# Shaping a minibinder for a bacterial adenylate kinase

The target is an adenylate kinase from Burkholderiaceae, possibly a single domain of the full protein. Its binding site combines the face of a helix with neighboring strands, loops and part of another helix.

Target sequence: MAATELPFRCSVGRSVIDSHTMNMNVGSHVFLLGPHGCGKSTIGRHLAAQGYVHLSIGLIGRLARRGARPADLPVRVLQVMARHVPGEALDPRAATEILDYARSLDRVVIDGFPAHVEHLALLNDIERWKFVYVLTPRQIREQRLRARAETTKRGWSPGLKSVRDSLLPSLCWHLRSNGQLLRHLNG

Starting minibinder, 67 residues: SSEIIKEARGLPPGYSNLLVKMLSQIDRKPKESIEFILEYVKHHLDPKYPLYEKLFEFVEKKIREVS

Co-folded model of the target and the binder:
């Protein structure tokens, strides 16, 4: 077993006082929840500028499928993520490896997981985490996705929905009902 | 509230399942959970559905009642 030495990004905290940095008091271990196009990755990058390690499930999956080996990700994470299907909820084994890694970090933000209520069974330490629901109007999200499709030649059309996005509102209702959901209005 | 739940059952399953659940619990939930229902209507329900305005007004009224 060879765990890659990871914490260069998180241990550095190349913290820069940034006048445009969002002032979010979201705790040290954070999940960003929201449908595609809502701005989760932008928020994740803002937190990364404040010293959080940003774990984007979509990006990690893309890197793993290409065979890339970024120095700041464990080999085990890349191995399980190579099989991740874009747009689908993360399978439990991949989720477990992501969570094990995230728990070892001082400050981390994860976008792309959890995607549904059953994923919460993997969080036996749920009180460690803050859940931020990123609210962006549907029309704005669709505008962003349409623009991305035009520039990247990725297929997208109005009304097309990912399985993951369809499950998010029920997850967020569950978290809200348990007093565990923070919200962030974006847009 | 029974009438609005009946109407919500007429929406596509992607909307109706969660809406019916949330609306059936609305009188047992604190203000912040009722505010979630309003945010769901505003950000996820397609405004083309005739029920959109009825849901918006119903949930706003519930928020005022617990404020």

All structures here are computed, so every effect on binding is a prediction, not a measurement.

At one end of the site, target W173 is surrounded by binder L18, M22, Q25, K29, S33, F36 and I37. Toward the other, binder E39, H43 and H44 meet target strand and loop residues, including Y133, L135, P137 and R183. Each step mutates the binder and is compared with the running best, initially the starting design.

## Step 1: Q25->I + S33->M + D46->Y

What happens when these polar residues become more hydrophobic?

Predicted affinity decreases sharply. Originally, binder Q25 hydrogen-bonds to target W173, binder S33 rests against the same ring, and binder D46 grazes target R138. The variant has no reliable modeled placement. Isoleucine cannot keep the hydrogen bond and methionine may crowd the tryptophan, but their effects cannot be separated.

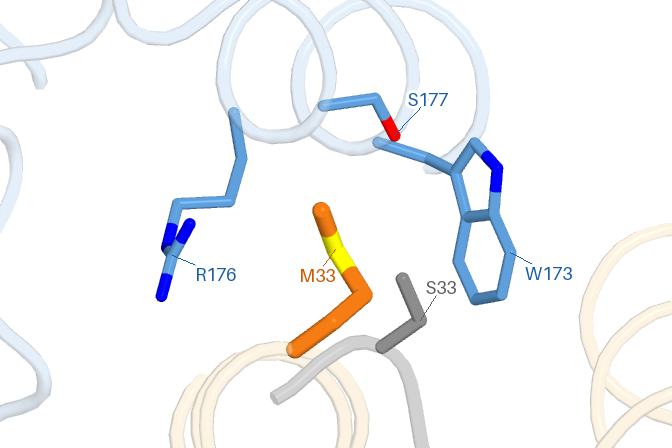
S33->M near target W173, R176 and S177, with the old side chain gray, the new one orange and target residues blue. Each close-up shows one of several predicted models, with close polar atoms joined by dashes; some don't hold up in repeat predictions, and the text doesn't count them.

## Step 2: I37->F + E39->D + H43->I

How does the binder's third helix take these mutations?

The variant is predicted to bind far more weakly, and its position is uncertain. Beforehand, binder I37 touches target W173, and binder E39 lies on target L135 while forming a salt bridge with R183. Binder H43 meets target L135 and P137, with a backbone hydrogen bond to R141. A bulkier ring, a shorter acid and a branched replacement for histidine could each disturb this fit.

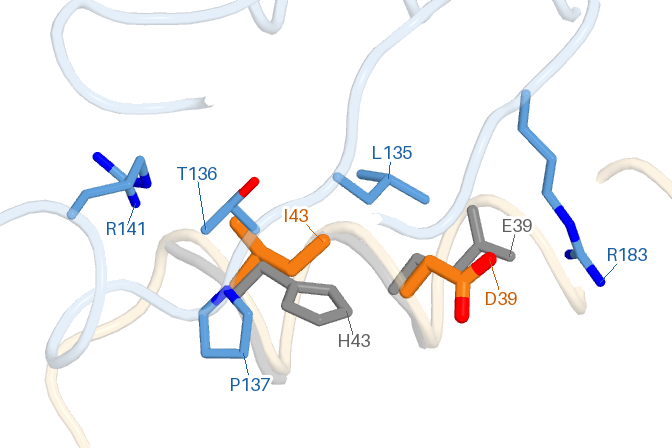
H43->I and E39->D overlaid on the earlier pose, near target L135, P137, R141 and R183.

## Step 3: G14->E + E39->D

What comes of adding one acid and shortening another?

Predicted affinity is lower. Binder G14 has no consistent partner, while binder E39 pairs with target R183. Aspartate keeps the charge but is one carbon shorter, which may alter that pairing in this design. Without a dependable model of the complex, the cause stays open.

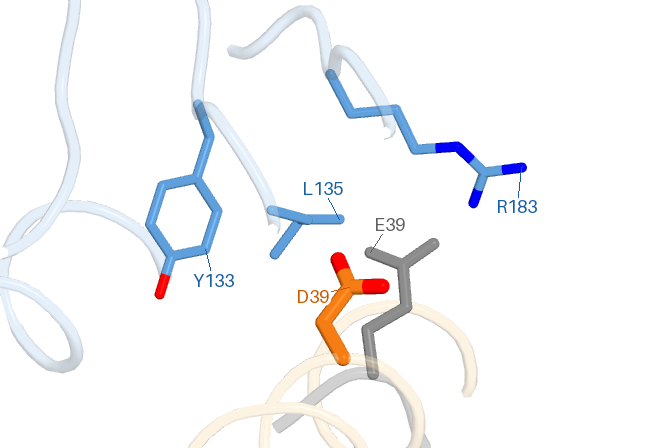
E39->D overlaid on the earlier pose, beside target Y133, L135 and R183.

## Step 4: L18->K + M22->G + E39->L

What if the second helix loses hydrophobic side chains while the third gains one?

This is predicted to impair binding severely. Binder L18 normally covers target P169, S170 and W173, and binder M22 also leans on the tryptophan. Lysine would bring charge to that patch, glycine removes a side chain and tends to loosen helices, and leucine cannot form a salt bridge with target R183. Any of these could explain why no convincing complex emerges.

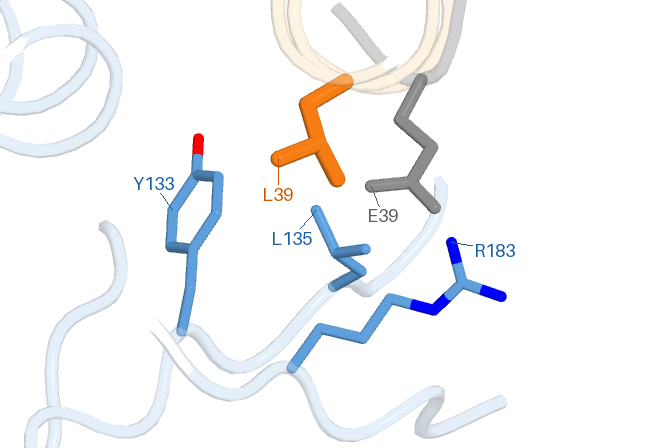
E39->L superimposed on the earlier pose, with target Y133, L135 and R183.

## Step 5: K29->I + E39->D

How does a nonpolar loop residue combine with the shorter acid?

Predicted affinity is much lower. Binder K29 lies against target W173 and hydrogen-bonds to S177, a bond the isoleucine side chain cannot make. Losing it while altering the salt bridge to target R183 may loosen the interface, though the variant cannot be placed well enough to tell.

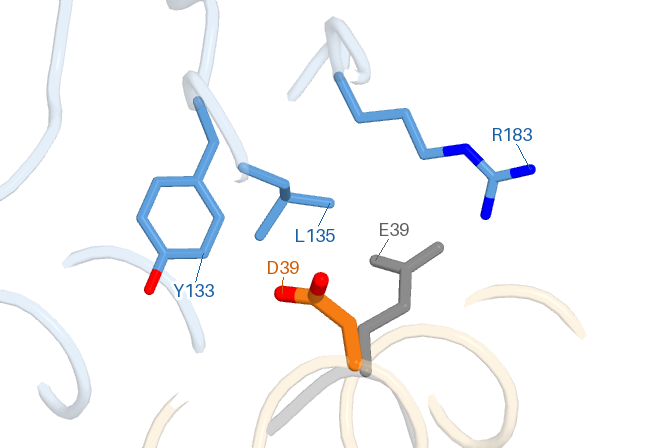
E39->D set on the earlier pose, facing target Y133, L135 and R183.

## Step 6: L18->S + K29->R + F36->Y

What do new hydroxyl groups and a different basic residue do?

They are predicted to impair binding greatly, leaving no clear bound arrangement. Binder F36 nestles among target Y133, C172, W173, R176 and L181, where a tyrosine hydroxyl might lack room or a partner. In the binder, S18 also offers less nonpolar surface than leucine, and R29 changes the group that reaches target S177.

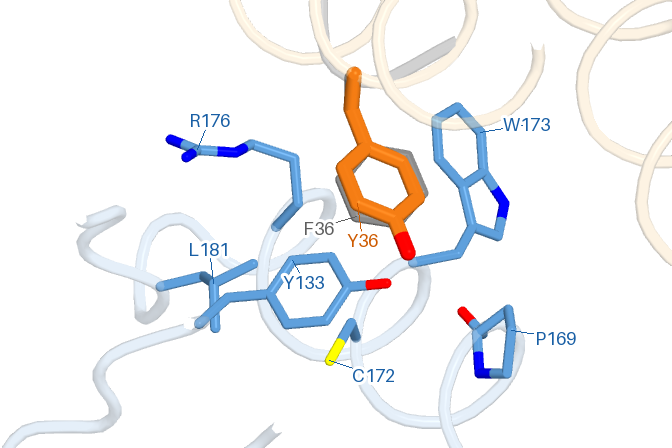
F36->Y overlaid on the earlier pose, among target Y133, C172, W173, R176 and L181.

## Step 7: G14->E + K29->I + F56->I

What happens when mutations in the second helix, a loop and the fourth helix come together?

Predicted affinity increases greatly, and all three mutations enter the running best. Binder E14 forms a salt bridge with target K161, where glycine had no lasting contact. Binder I29 gives up the hydrogen bond to target S177 and only brushes W173. Binder position 56 makes no persistent target contact before or after.

The new charge pair is a plausible contributor, but G14->E and K29->I each appear in an earlier losing combination, so no single mutation can take the credit.

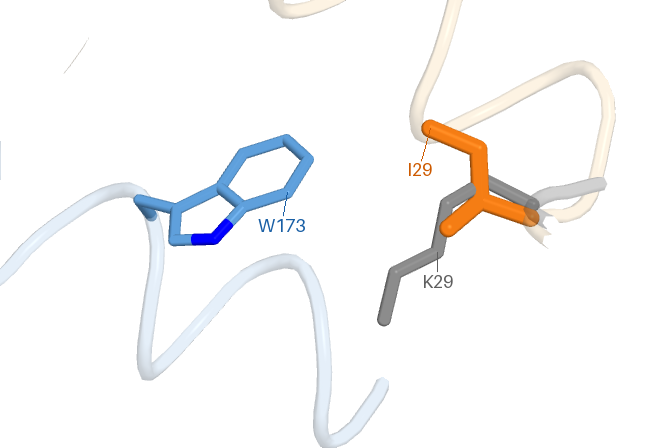
K29->I beside target W173, with the old binder laid onto the new pose.

## Step 8: L18->S + F36->N + E39->G

How does the interface respond to smaller side chains?

The design is predicted to bind much more weakly and has no trustworthy placement. In the running best, binder L18 and F36 both touch target W173, while binder E39 now rests on target L135 without its salt bridge. Serine, asparagine and glycine probably remove much of the nonpolar surface that these contacts bury.

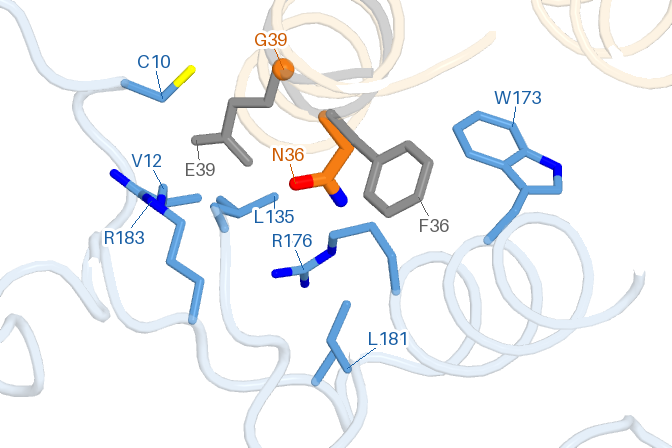
F36->N and E39->G on the earlier pose, near target L135, W173, R176, L181 and R183.

## Step 9: M22->V + H44->W

What follows from shrinking one side chain and enlarging another?

Predicted affinity decreases steeply. Binder V22 still touches target W173. Binder W44 keeps histidine's hydrogen bond to target Y133 and presses against P35, Y133, L168 and P169, but loses the backbone hydrogen bond to R138.

The binder also shifts: its F36 gains target H184 but leaves Y133 and L181, and its L18 leaves target S170. Extra local packing may therefore come at the cost of a good fit elsewhere.

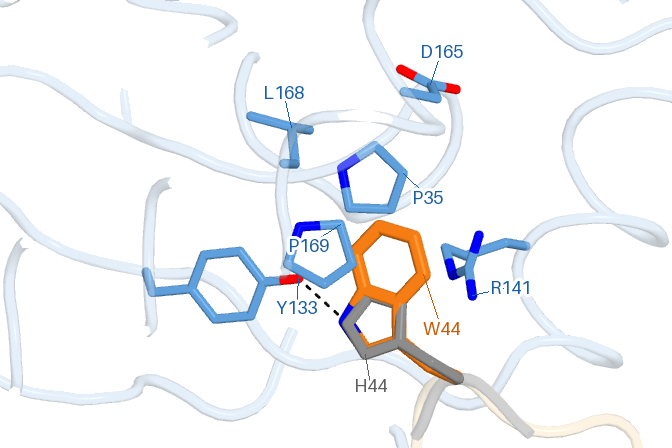
H44->W among target P35, Y133, L168 and P169.

## Step 10: E32->K + E39->D

What does a charge reversal do alongside the shorter acid?

The pair is predicted to improve binding and joins the running best. Binder E32 only skims target R176, whereas K32 packs against it, perhaps using its long hydrocarbon stem, since both are positively charged. Binder D39 keeps the contact with target L135 and restores the salt bridge to R183.

E39->D also appears in the losses of steps 2, 3 and 5, so its value seems to depend on the surrounding sequence.

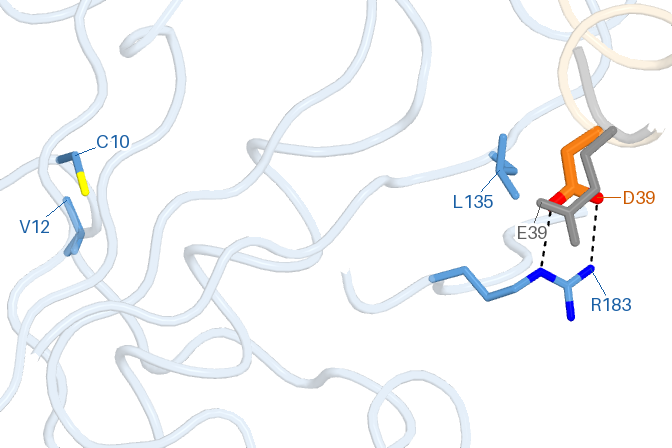
E39->D with target C10, V12, L135 and R183.

## Step 11: V20->L + H43->Y + H44->Y

How do tyrosines fare in place of the adjacent histidines, with leucine at position 20?

The variant is predicted to bind more weakly. Binder position 20 stays out of steady contact. Binder Y43 retains histidine's contacts with target L135, T136, P137 and R141 and adds L185. Binder Y44 retains those with target P35, Y133 and R138 and adds packing against Y133 and P169. Binder K32 even gains a backbone hydrogen bond to target R176. These contacts do not explain the loss.

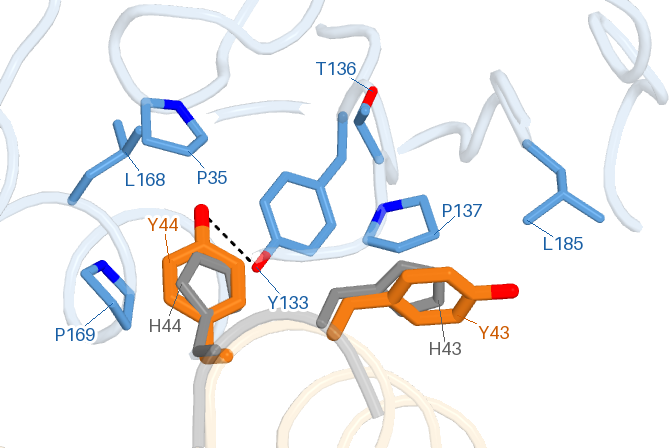
H43->Y and H44->Y near target P35, Y133, T136, P137, P169 and L185.

## Step 12: F36->M + D46->E

What is the effect of swaps that preserve hydrophobicity and charge?

Predicted affinity is far lower, with no well-defined complex. Methionine is nonpolar but lacks the flat, rigid ring that binder F36 sets among target Y133, W173 and their neighbors, so shape may matter here. Lengthening binder D46, which now lies against target R138, could also contribute.

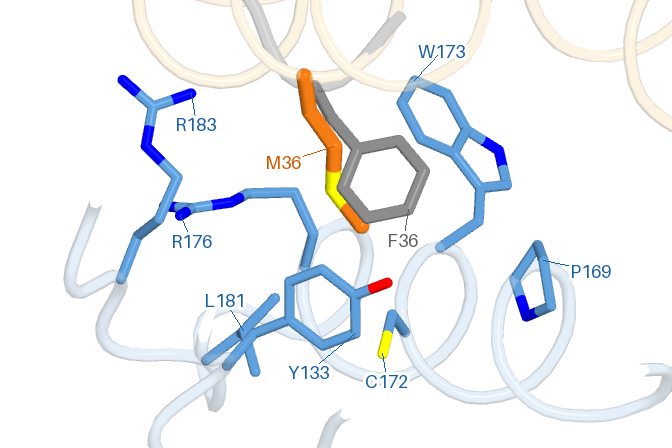
F36->M surrounded by target Y133, C172, W173, R176 and L181.

## Step 13: E14->D + F36->V + H43->D

What if these contact residues all become shorter?

The combination is predicted to impair binding heavily, and the new contacts are uncertain. Binder D14 may struggle to reach target K161, and valine probably underfills the space around binder F36. Binder D43 would put a charge where histidine meets the largely nonpolar surface of target L135, T136 and P137.

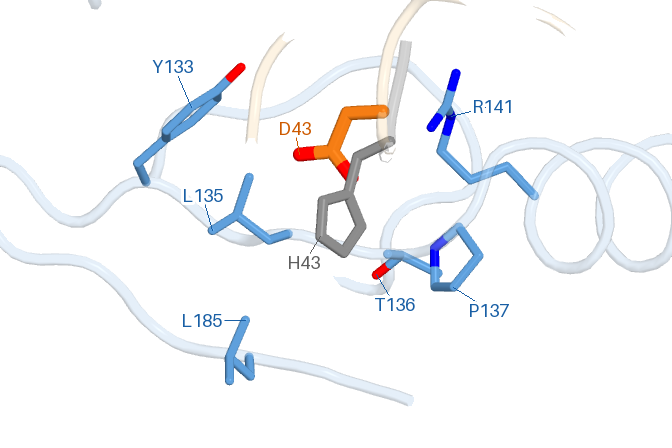
H43->D overlaid on the earlier pose, by target L135, T136, P137 and R141.

## Step 14: Q25->M + H43->F

How do nonpolar replacements of roughly similar size perform?

Predicted affinity decreases. Binder M25, like glutamine in the running best, makes only glancing contact with target W173. Binder F43 preserves the packing against target L135, T136 and P137 and the backbone hydrogen bond to R141, and also reaches L185. As in step 11, the contacts offer no clear cause, though both results would fit a preference for histidine's smaller, polar ring.

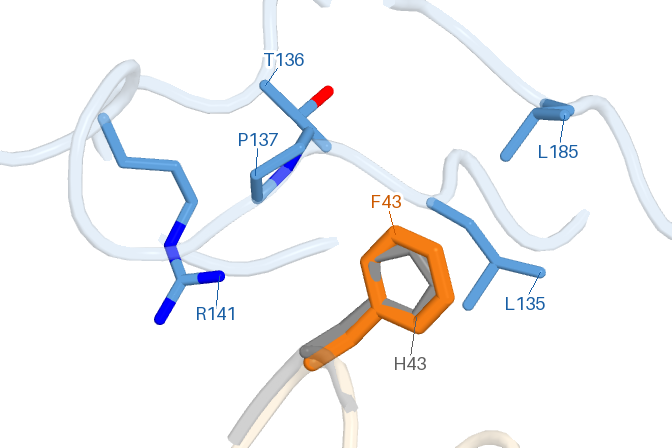
H43->F against target L135, T136, P137, R141 and L185.

## Step 15: E14->R + M22->E + F36->I

What happens with altered charges on the second helix and a branched residue on the third?

The design is predicted to bind far more weakly and cannot be positioned reliably. Binder R14 would face the like charge of target K161, ending the salt bridge. Binder E22 would put an acid where methionine covers target W173, and binder I36 lacks the aromatic ring. All are plausible liabilities.

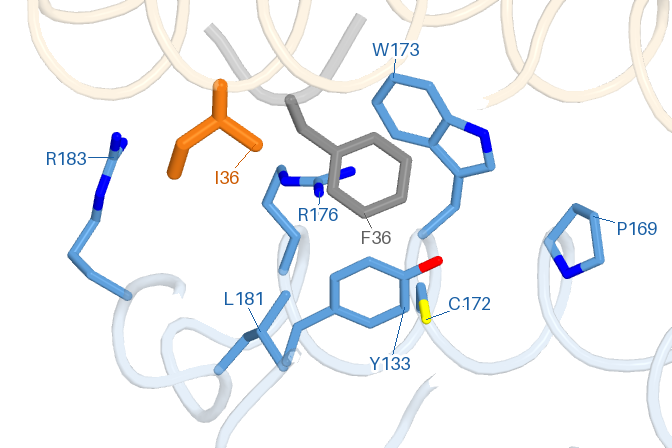
F36->I amid target Y133, C172, W173, R176 and L181.

## Step 16: L18->Y + H43->K + H44->V

What results from a ring at position 18 and the replacement of both histidines?

Predicted affinity is much lower, and the modeled binder moves to a different surface. Its residue 18 trades target P169, S170 and W173 for A121 and L122. The histidines' contacts around target Y133 and P137 vanish. Instead, binder K43 forms a salt bridge with target D91 and a backbone hydrogen bond with R93, while binder V44 touches target P92 and R93. The move more likely reflects a lost fit than a useful alternative site.

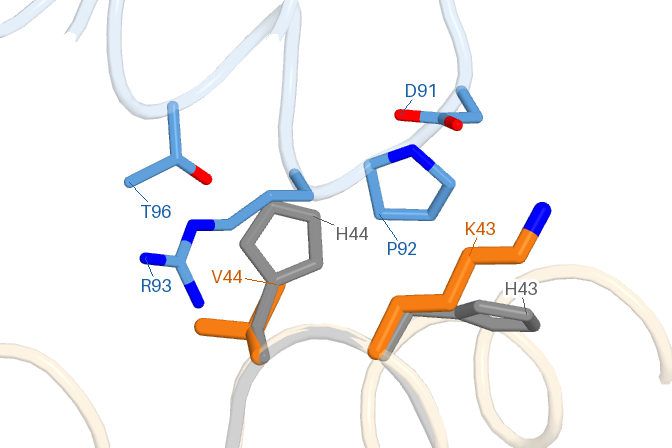
H43->K and H44->V near target D91, P92, R93 and T96, with the old binder laid onto the new pose.

## Step 17: M22->Q + S33->T + F36->D

How do an amide, a branched alcohol and an acid fare at these positions?

They are predicted to impair binding severely, with no credible bound arrangement. All the original residues touch target W173. Burying aspartate in place of binder F36 would probably be costly, because the charge must shed its water. Glutamine's polarity and threonine's extra methyl group may add to the mismatch.

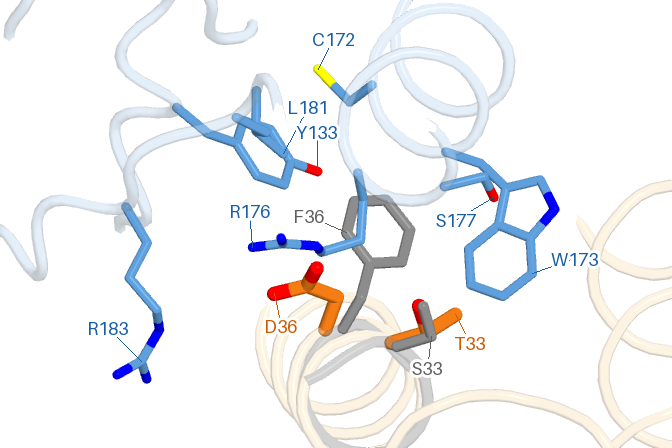
F36->D and S33->T on the earlier pose, with target Y133, C172, W173, R176, S177 and L181.

## The overall best design

The design from step 10 is the overall best, carrying G14->E + K29->I + E32->K + E39->D + F56->I. It is predicted to bind far more tightly than the start, and its interface is modeled with confidence.

Final sequence: SSEIIKEARGLPPEYSNLLVKMLSQIDRIPKKSIEFILDYVKHHLDPKYPLYEKLIEFVEKKIREVS

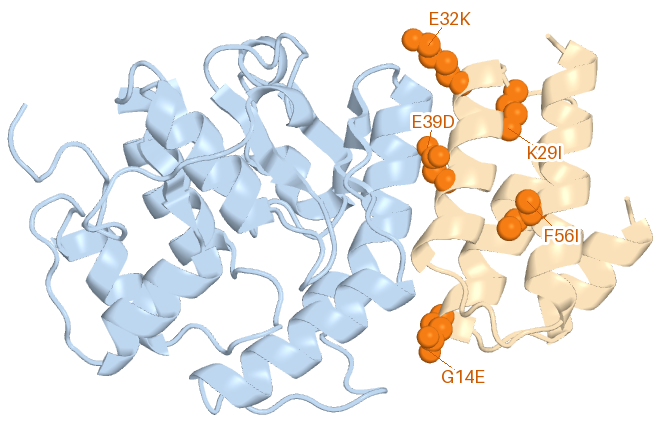
The whole final complex, with the target pale blue, the binder pale orange and side chains that differ from the start as orange spheres.

## What does this target want from a binder?

The predictions favor a mostly hydrophobic cradle for target W173, built from binder L18, M22, F36 and I37 with a small S33, while binder Y40 covers target P169. Phenylalanine appears to suit position 36: every replacement accompanies a large predicted loss, although none is tested alone.

At the other end, they favor histidines at binder positions 43 and 44, the first against target L135, T136 and P137, the second hydrogen-bonded to target Y133. Around the edge, the favored design pairs binder E14 with target K161 and binder D39 with target R183. Binder K32 lies along target R176, and binder Y15 and D46 meet target R138. The gains come from combinations, including binder I29 and I56, whose roles the contacts leave unclear.

The predictions argue against shrinking the cradle's hydrophobic residues, making them polar or charged, and enlarging the histidines. Bigger rings at positions 43 and 44 touch more of the target, yet the designs carrying them have lower predicted affinity.